# Side-chain choices in a minibinder against a DjlA domain protein

The target was the co-chaperone DjlA N-terminal domain-containing protein.

Target sequence: MSVNRQEYLDIISIVSHLARSDGDIADSEKKVLMTLFKAIGVTKEEQAAIKAKTSIGALLEEIQSDEAKSALVDTLALVAGADGVFEDEERAFITKVMTRIGMEPSAHPYFQDGGDLDIKTVRANVKQILEALKSATS

Starting binder sequence: SEEFKSKEEVFAKIFEDMYEMLKKEIDEEIREEFKKALNSENIEKQKEILDKALDQLNIKNFIFVALLIYAVDNMDLEDLEELYEELKKEAQ

Predicted starting complex, target first:
Amino acid sequence: MSVNRQEYLDIISIVSHLARSDGDIADSEKKVLMTLFKAIGVTKEEQAAIKAKTSIGALLEEIQSDEAKSALVDTLALVAGADGVFEDEERAFITKVMTRIGMEPSAHPYFQDGGDLDIKTVRANVKQILEALKSATS
Amino acid sequence: SEEFKSKEEVFAKIFEDMYEMLKKEIDEEIREEFKKALNSENIEKQKEILDKALDQLNIKNFIFVALLIYAVDNMDLEDLEELYEELKKEAQ
Repeated sequence: MSVNRQEYLDIISIVSHLARSDGDIADSEKKVLMTLFKAIGVTKEEQAAIKAKTSIGALLEEIQSDEAKSALVDTLALVAGADGVFEDEERAFITKVMTRIGMEPSAHPYFQDGGDLDIKTVRANVKQILEALKSATS
Repeated sequence: SEEFKSKEEVFAKIFEDMYEMLKKEIDEEIREEFKKALNSENIEKQKEILDKALDQLNIKNFIFVALLIYAVDNMDLEDLEELYEELKKEAQ
């Protein structure tokens, strides 16, 4: 079962909102989010709709399938890794999101070492994640 | 202010900034390829060099460069000008 385009846009909206509301992902990381949108083919019209969304809780409730949950975590880890330093706050934040959507951190390969984000695994999967995300949003 | 006439011209400036950002991480062979392409306005050649560099980069630069290789085909002049401005801010 693949992630459809609307599901992926919801994932991108969640990630974009979390990146800005964390406060620790500052204006200096705007290049990463901007480039992510273009890498996966998010249109300027869709970007405007993403900016208009204000309720992350409602967006999280739309993440229902296991495929969409995994894609959300993959995309969060991609953005968190792009900061170059995984702060305890960023790690805890991703773990809270996983709990909120009903995913055990230990069940995800990125978190199998005691709840610490496994940067080596994220790095190994980045190209595969980008291909999957691009295919889902075409 | 800088005046750019094409996405190729803007990306050439971005590529130049990326060389300065990445040069300590990449080996001599890739550095030489970078230098030969610095004044090129050949985006496909520049993407090829970035792709060769990927496996040598730290995680932060790896993720950004990997995203950019996919993104550039979907970026127009205005998009690339905005990216260039963000890179200049980060260099400070």

All structures and outcomes here are a structural model's predictions, plausible but never checked by measurement.

## The binder's fourth helix and its surroundings

Trial 1 put glutamate in place of Phe62 and aspartate in place of Ala71. The predicted effect was strongly negative. In the binder's fourth helix, Phe62 had rested against target Arg123 and Val126, and Ala71 against target Thr35, Lys38 and Ala39. The variant had no reliable bound position. Burying a charge strips away its water, a cost that either new acid may have incurred.

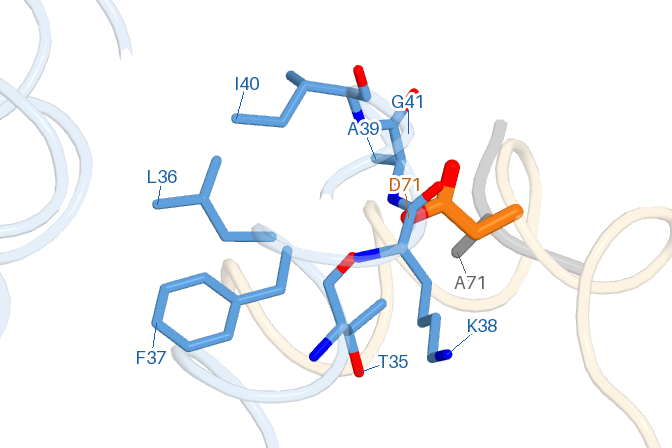
Aspartate (orange) in place of Ala71 (gray), laid onto the earlier pose beside target Thr35, Lys38 and Ala39 (blue). Only one of the repeated predictions is pictured each time, with dashes for its possible hydrogen bonds; the text follows the consensus of the predictions, so the two can differ.

Trial 2 combined glutamate in place of both Phe64 and Asp76 with lysine in place of Glu86. A much weaker binder was expected. Phe64 had lain against target Lys31 and Glu86 against target Lys30, while the loop residue Asp76 had no lasting contact. No convincing complex emerged, perhaps because the aromatic packing was gone or the target's lysines repelled the new one.

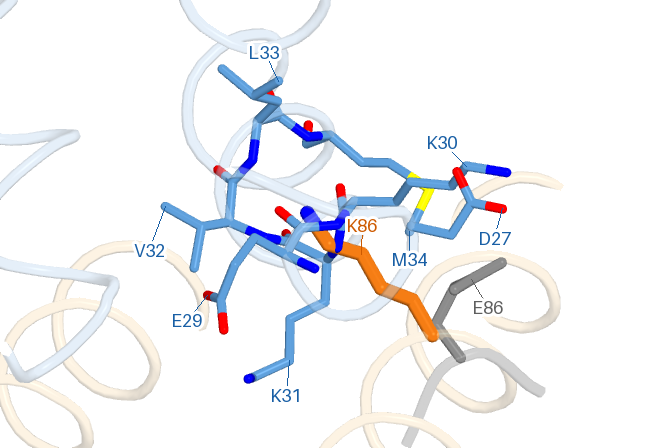
Lysine in place of Glu86, laid onto the earlier pose near target Lys30, Lys31 and Met34.

Trial 3, with phenylalanine in place of Lys60 and tyrosine in place of Phe62, had a negative predicted effect. Lys60 had covered target Ala82, Asp83 and Gly84, whereas phenylalanine reached only Asp83. Tyrosine kept the contacts of Phe62, but the backbone hydrogen bond from binder Leu57 to target Arg123 disappeared. A rigid ring may follow the Asp83 loop less well than lysine does.

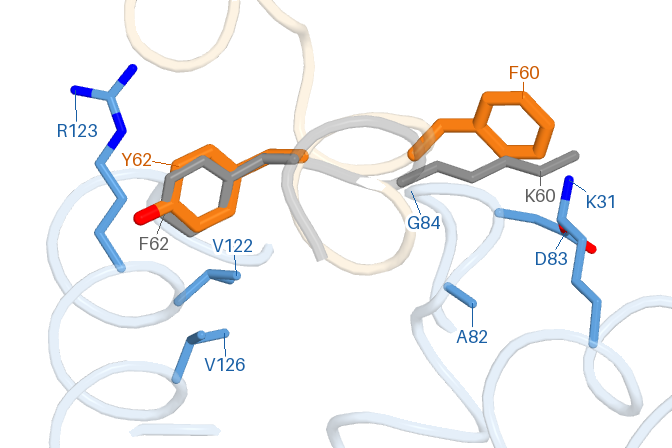
Phenylalanine in place of Lys60 and tyrosine in place of Phe62, with target Asp83, Arg123 and Val126.

Trial 4 introduced serine in place of Leu67, lysine in place of Tyr70 and aspartate in place of Glu86. This was expected to be a far weaker binder, and it could not be placed reliably. Leu67 had met target Thr35 and Leu36, and Tyr70 target Ala39, Leu130 and Lys134. Small, polar serine probably could not replace leucine's hydrophobic packing, though the other changes may have contributed.

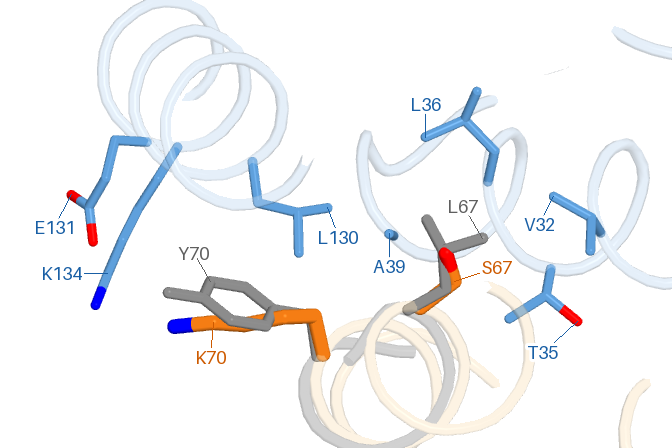
Lysine in place of Tyr70 and serine in place of Leu67, with target Thr35, Leu36 and Leu130.

Trial 5 tested alanine in place of Val10, and the predicted effect was positive. Neither side chain made steady target contact from this position in the first helix, but binder Phe64 gained a contact with target Thr35. The effect was presumably indirect, and the contacts did not reveal its route. This variant became the baseline.

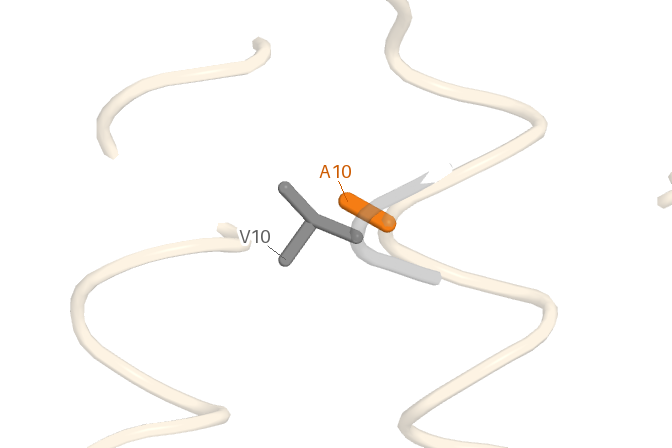
Alanine in place of Val10, with no target residue close enough to draw.

Trial 6 placed aspartate in place of Phe64, with a large negative predicted effect. The ring had leaned on target Lys31 and Thr35, and without it no dependable pose was found. Although an acid beside a lysine looks attractive, lysine also has a hydrocarbon stem. This single change suggested that covering such nonpolar surface mattered more than offering an opposite charge.

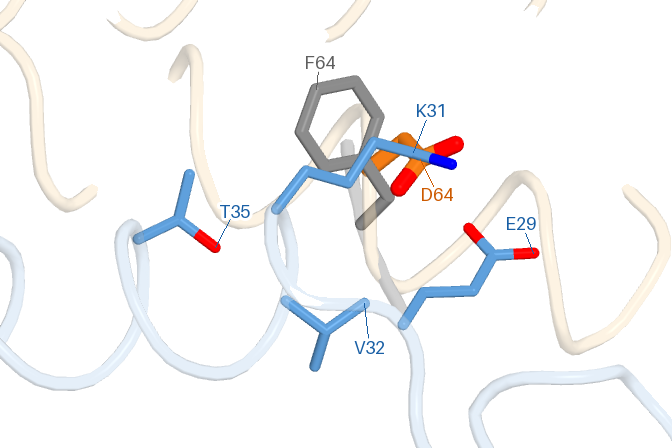
Aspartate in place of Phe64, laid onto the earlier pose near target Lys31 and Thr35.

## Around target Leu130, Ala39 and the Asp83 loop

Trial 7 paired glutamate in place of Ala66 with methionine in place of Tyr70. The result was expected to be a stronger binder. Ala66 had only grazed target Val126 and Leu130, whereas the longer glutamate settled against Leu130. Methionine preserved tyrosine's contacts with target Ala39, Leu130 and Lys134. Added packing may have outweighed a lost backbone hydrogen bond from binder Leu54 to target Arg123, but neither change was tested alone. Both entered the baseline.

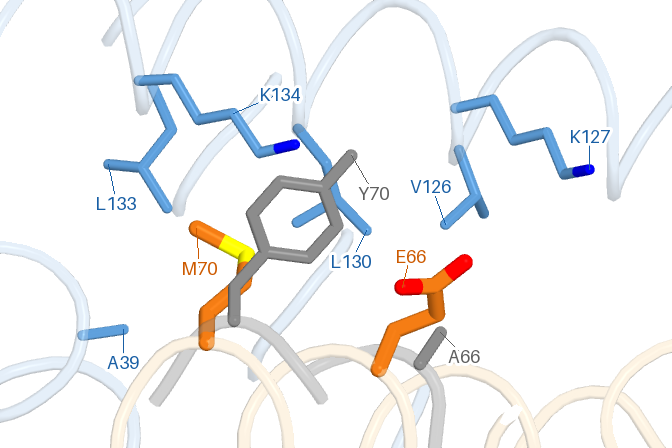
Methionine in place of Tyr70 and glutamate in place of Ala66, with target Ala39, Val126 and Leu130.

Trial 8 used phenylalanine in place of Leu57, arginine in place of Lys60 and methionine in place of Asn74. The predicted effect was sharply negative. Position 57 lost its backbone hydrogen bond to target Arg123, and position 60 moved from target Ala82 and Asp83 to Phe86. Methionine, unable to reproduce asparagine's hydrogen bond to the target's Lys38 backbone, lay against Ala39, Leu130 and Lys134. Binder Leu68, Ala71 and Glu86 also lost contacts, suggesting that the whole binder had shifted.

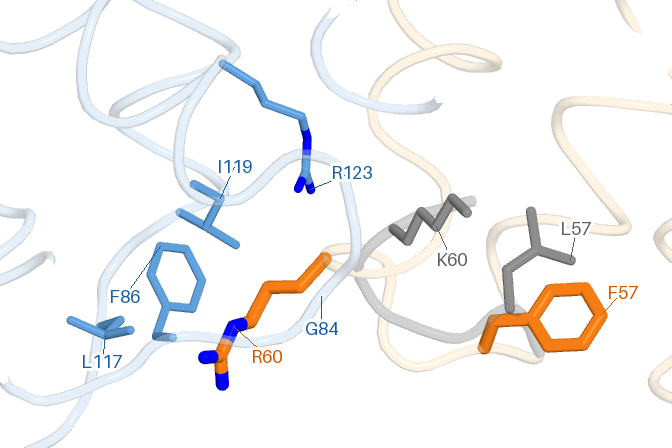
Arginine in place of Lys60 and phenylalanine in place of Leu57 near target Phe86 and Arg123, with the old binder laid onto the new pose.

In trial 9, threonine in place of Lys60 and isoleucine in place of Leu67 were expected to make a much weaker binder. Threonine gained a hydrogen bond to the target's Asp83 backbone but left Ala82. Isoleucine kept target Thr35 and exchanged Leu36 for Leu78, while binder Glu86 lost target Lys30. Both new side chains branch next to the backbone, which may have suited this helix and its packing poorly.

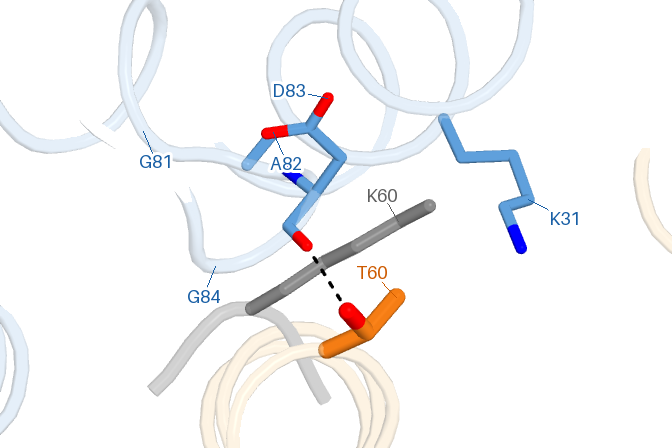
Threonine in place of Lys60, with target Ala82, Asp83 and Gly84.

Trial 10 brought glutamate in place of Ala71, serine in place of Asp76 and phenylalanine in place of Leu87. The predicted effect was strongly negative, with no trustworthy pose. Asp76 had brushed target Lys44, and Leu87 had rested on target Lys31. As in trial 1, an acid may have fitted badly in alanine's niche among target Thr35, Lys38 and Ala39, although neither trial isolated it.

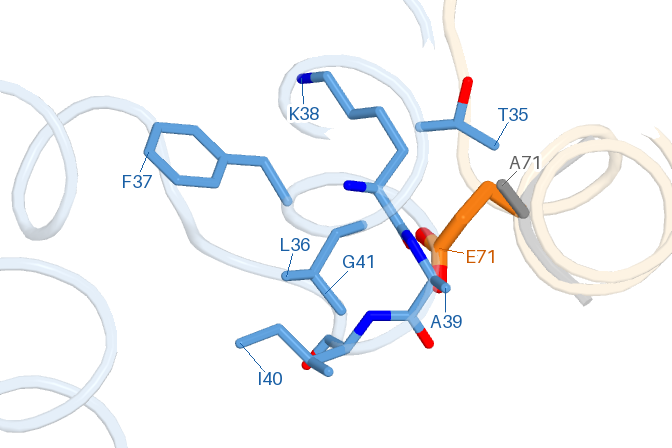
Glutamate in place of Ala71, laid onto the earlier pose beside target Thr35, Lys38 and Ala39.

With valine in place of Ile63 and glutamate in place of Met70, trial 11 was expected to yield a far weaker binder. Ile63 had reached target Leu78 and Val126, and Met70 had covered the patch around target Leu130. The variant's placement was uncertain. Shortening one side chain and making the other acidic plausibly left these hydrophobic surfaces poorly covered.

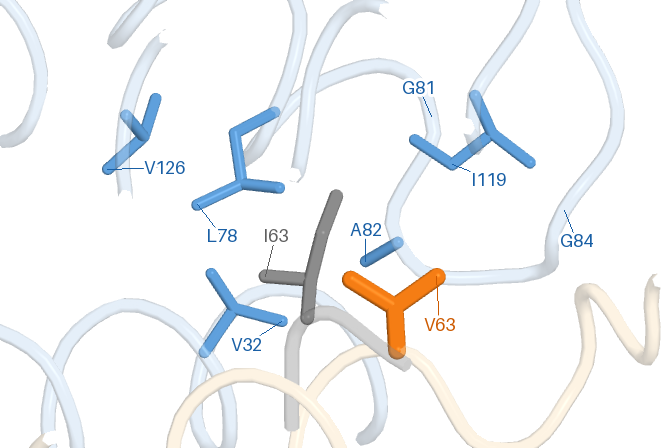
Valine in place of Ile63, with target Val32, Leu78 and Val126.

Trial 12 set methionine in place of Leu57, arginine in place of Met70 and serine in place of Ala71. Together they had a positive predicted effect and passed into the baseline. Met57 only skimmed target Ile119, without the earlier hydrogen bond to Arg123. Arginine kept just target Leu130, while the small serine retained all of alanine's contacts. Elsewhere, binder Leu68 left target Thr35, but binder Asp55 formed a salt bridge with target Arg123, and binder Ile59 gained target Gly84 and Leu117. These indirect gains may explain the result, which could not be assigned to any one change.

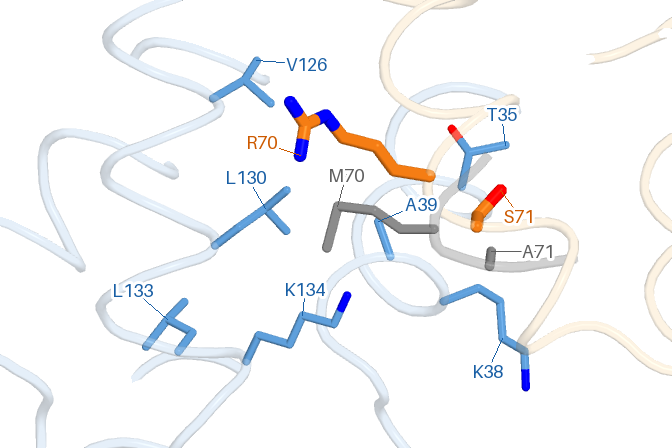
Serine in place of Ala71 and arginine in place of Met70, with target Thr35, Lys38, Ala39 and Leu130.

## Target Lys30, Lys31 and the wider binding face

Trial 13 tried histidine in place of Lys60, lysine in place of Phe64 and isoleucine in place of Glu82. A much weaker binder was expected, and no credible complex was obtained. In the baseline, Lys60 formed a salt bridge with target Glu29, Phe64 covered target Lys31, Val32 and Thr35, and Glu82 met target Met34. Losing the salt bridge or again trading the ring for a charge could explain the outcome.

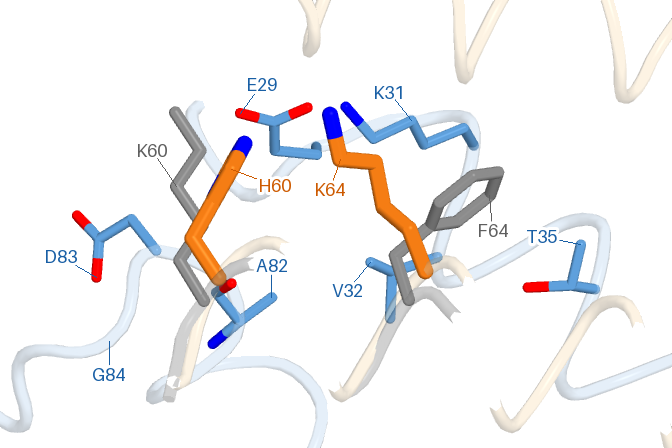
Histidine in place of Lys60 and lysine in place of Phe64, laid onto the earlier pose near target Glu29, Lys31 and Asp83.

For trial 14, aspartate in place of Glu86, the predicted effect was negative. From the binder's fifth helix, glutamate had reached target Lys30, Lys31 and Met34, whereas aspartate scarcely met Lys30. Binder Leu83 also lost target Lys31, although binder Asp79 gained target Met34. Because the charge was unchanged, glutamate's extra length was probably what mattered.

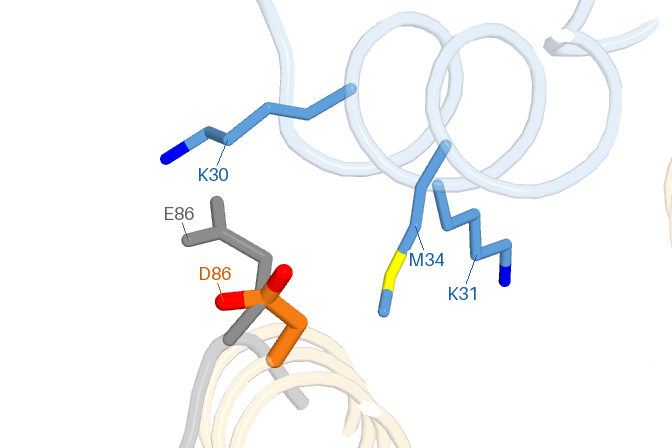
Aspartate in place of Glu86, with target Lys30, Lys31 and Met34.

Trial 15 put glycine in place of Ile59, alanine in place of Ser71 and aspartate in place of Glu90. The predicted effect was large and negative. Ile59 had nestled against target Gly84, Leu117, Asp118 and Ile119, none of which glycine held, and binder Phe62 and Ile63 lost packing too. Alanine kept serine's contacts, while aspartate preserved the salt bridge to target Lys31 and added Ser28. Removing isoleucine's bulk was therefore the likeliest cause, though an unproven one.

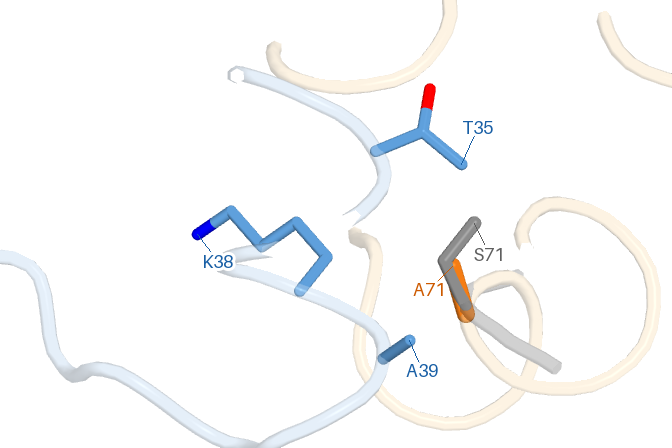
Alanine in place of Ser71, with target Thr35, Lys38 and Ala39.

Trial 16 combined proline in place of Arg70 with arginine in place of Glu86. The variant was expected to be a far weaker binder and lacked a reliable pose. Proline, which cannot donate a backbone hydrogen bond, may have distorted the helix where Arg70 had met target Leu130. The new arginine may also have been repelled by target Lys30 and Lys31, where glutamate had rested.

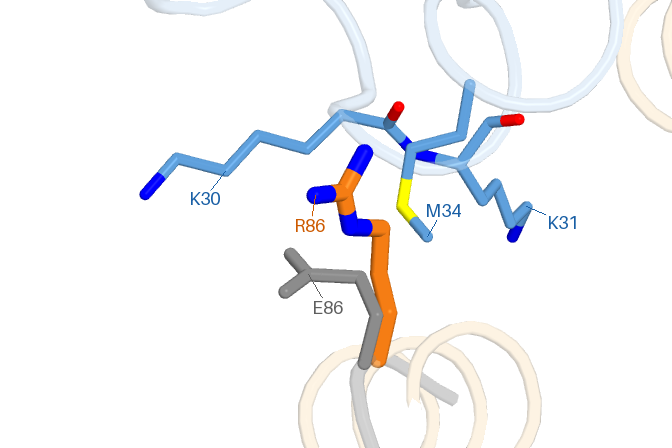
Arginine in place of Glu86, laid onto the earlier pose near target Lys30, Lys31 and Met34.

## The interface as a whole

The best design came from trial 12 and was expected to be a much stronger binder than the start. It carried Ala10, Met57, Glu66, Arg70 and Ser71.

Final binder sequence: SEEFKSKEEAFAKIFEDMYEMLKKEIDEEIREEFKKALNSENIEKQKEILDKALDQMNIKNFIFVELLIRSVDNMDLEDLEELYEELKKEAQ

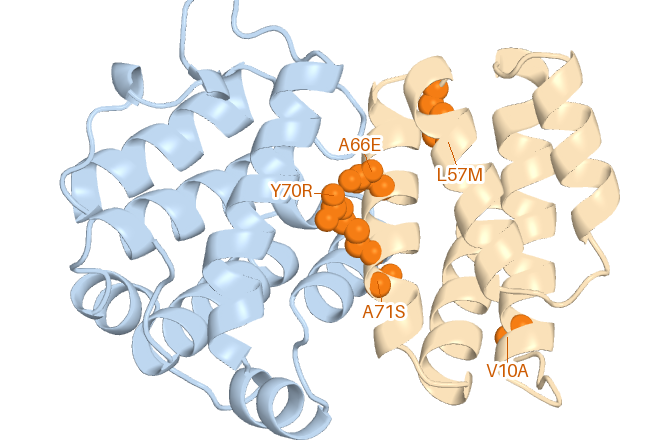
The final complex, with the target pale blue, the binder pale orange and side chains that differ from the start as orange spheres.

The predictions favored a hydrophobic face on the binder's fourth helix. Ile59, Phe62 and Ile63 covered the region of target Leu78, Ile119 and Val122, while Phe64 and Leu67 covered target Val32, Thr35 and Leu36. Further along, they favored long side chains at binder positions 66 and 70, facing target Val126 and Leu130, and a small, uncharged one at 71. Away from the interface, alanine was preferred to valine at 10.

Around this face, the favored design matched the target's charges: binder Asp55 with target Arg123, Lys60 with Glu29, Asp76 with Lys44, Asp79 with Lys38 and Lys44, and Glu90 with Lys31. It also kept Asn74 for its hydrogen bond and Glu86 for its reach.

Single changes argued most directly against aspartate at binder positions 64 and 86. Less certainly, because changes came together, the predictions disfavored trimming the hydrophobic face or adding charge to it, replacing Lys60, and placing an acid at 71, a positive charge at 86 or proline within the fourth helix.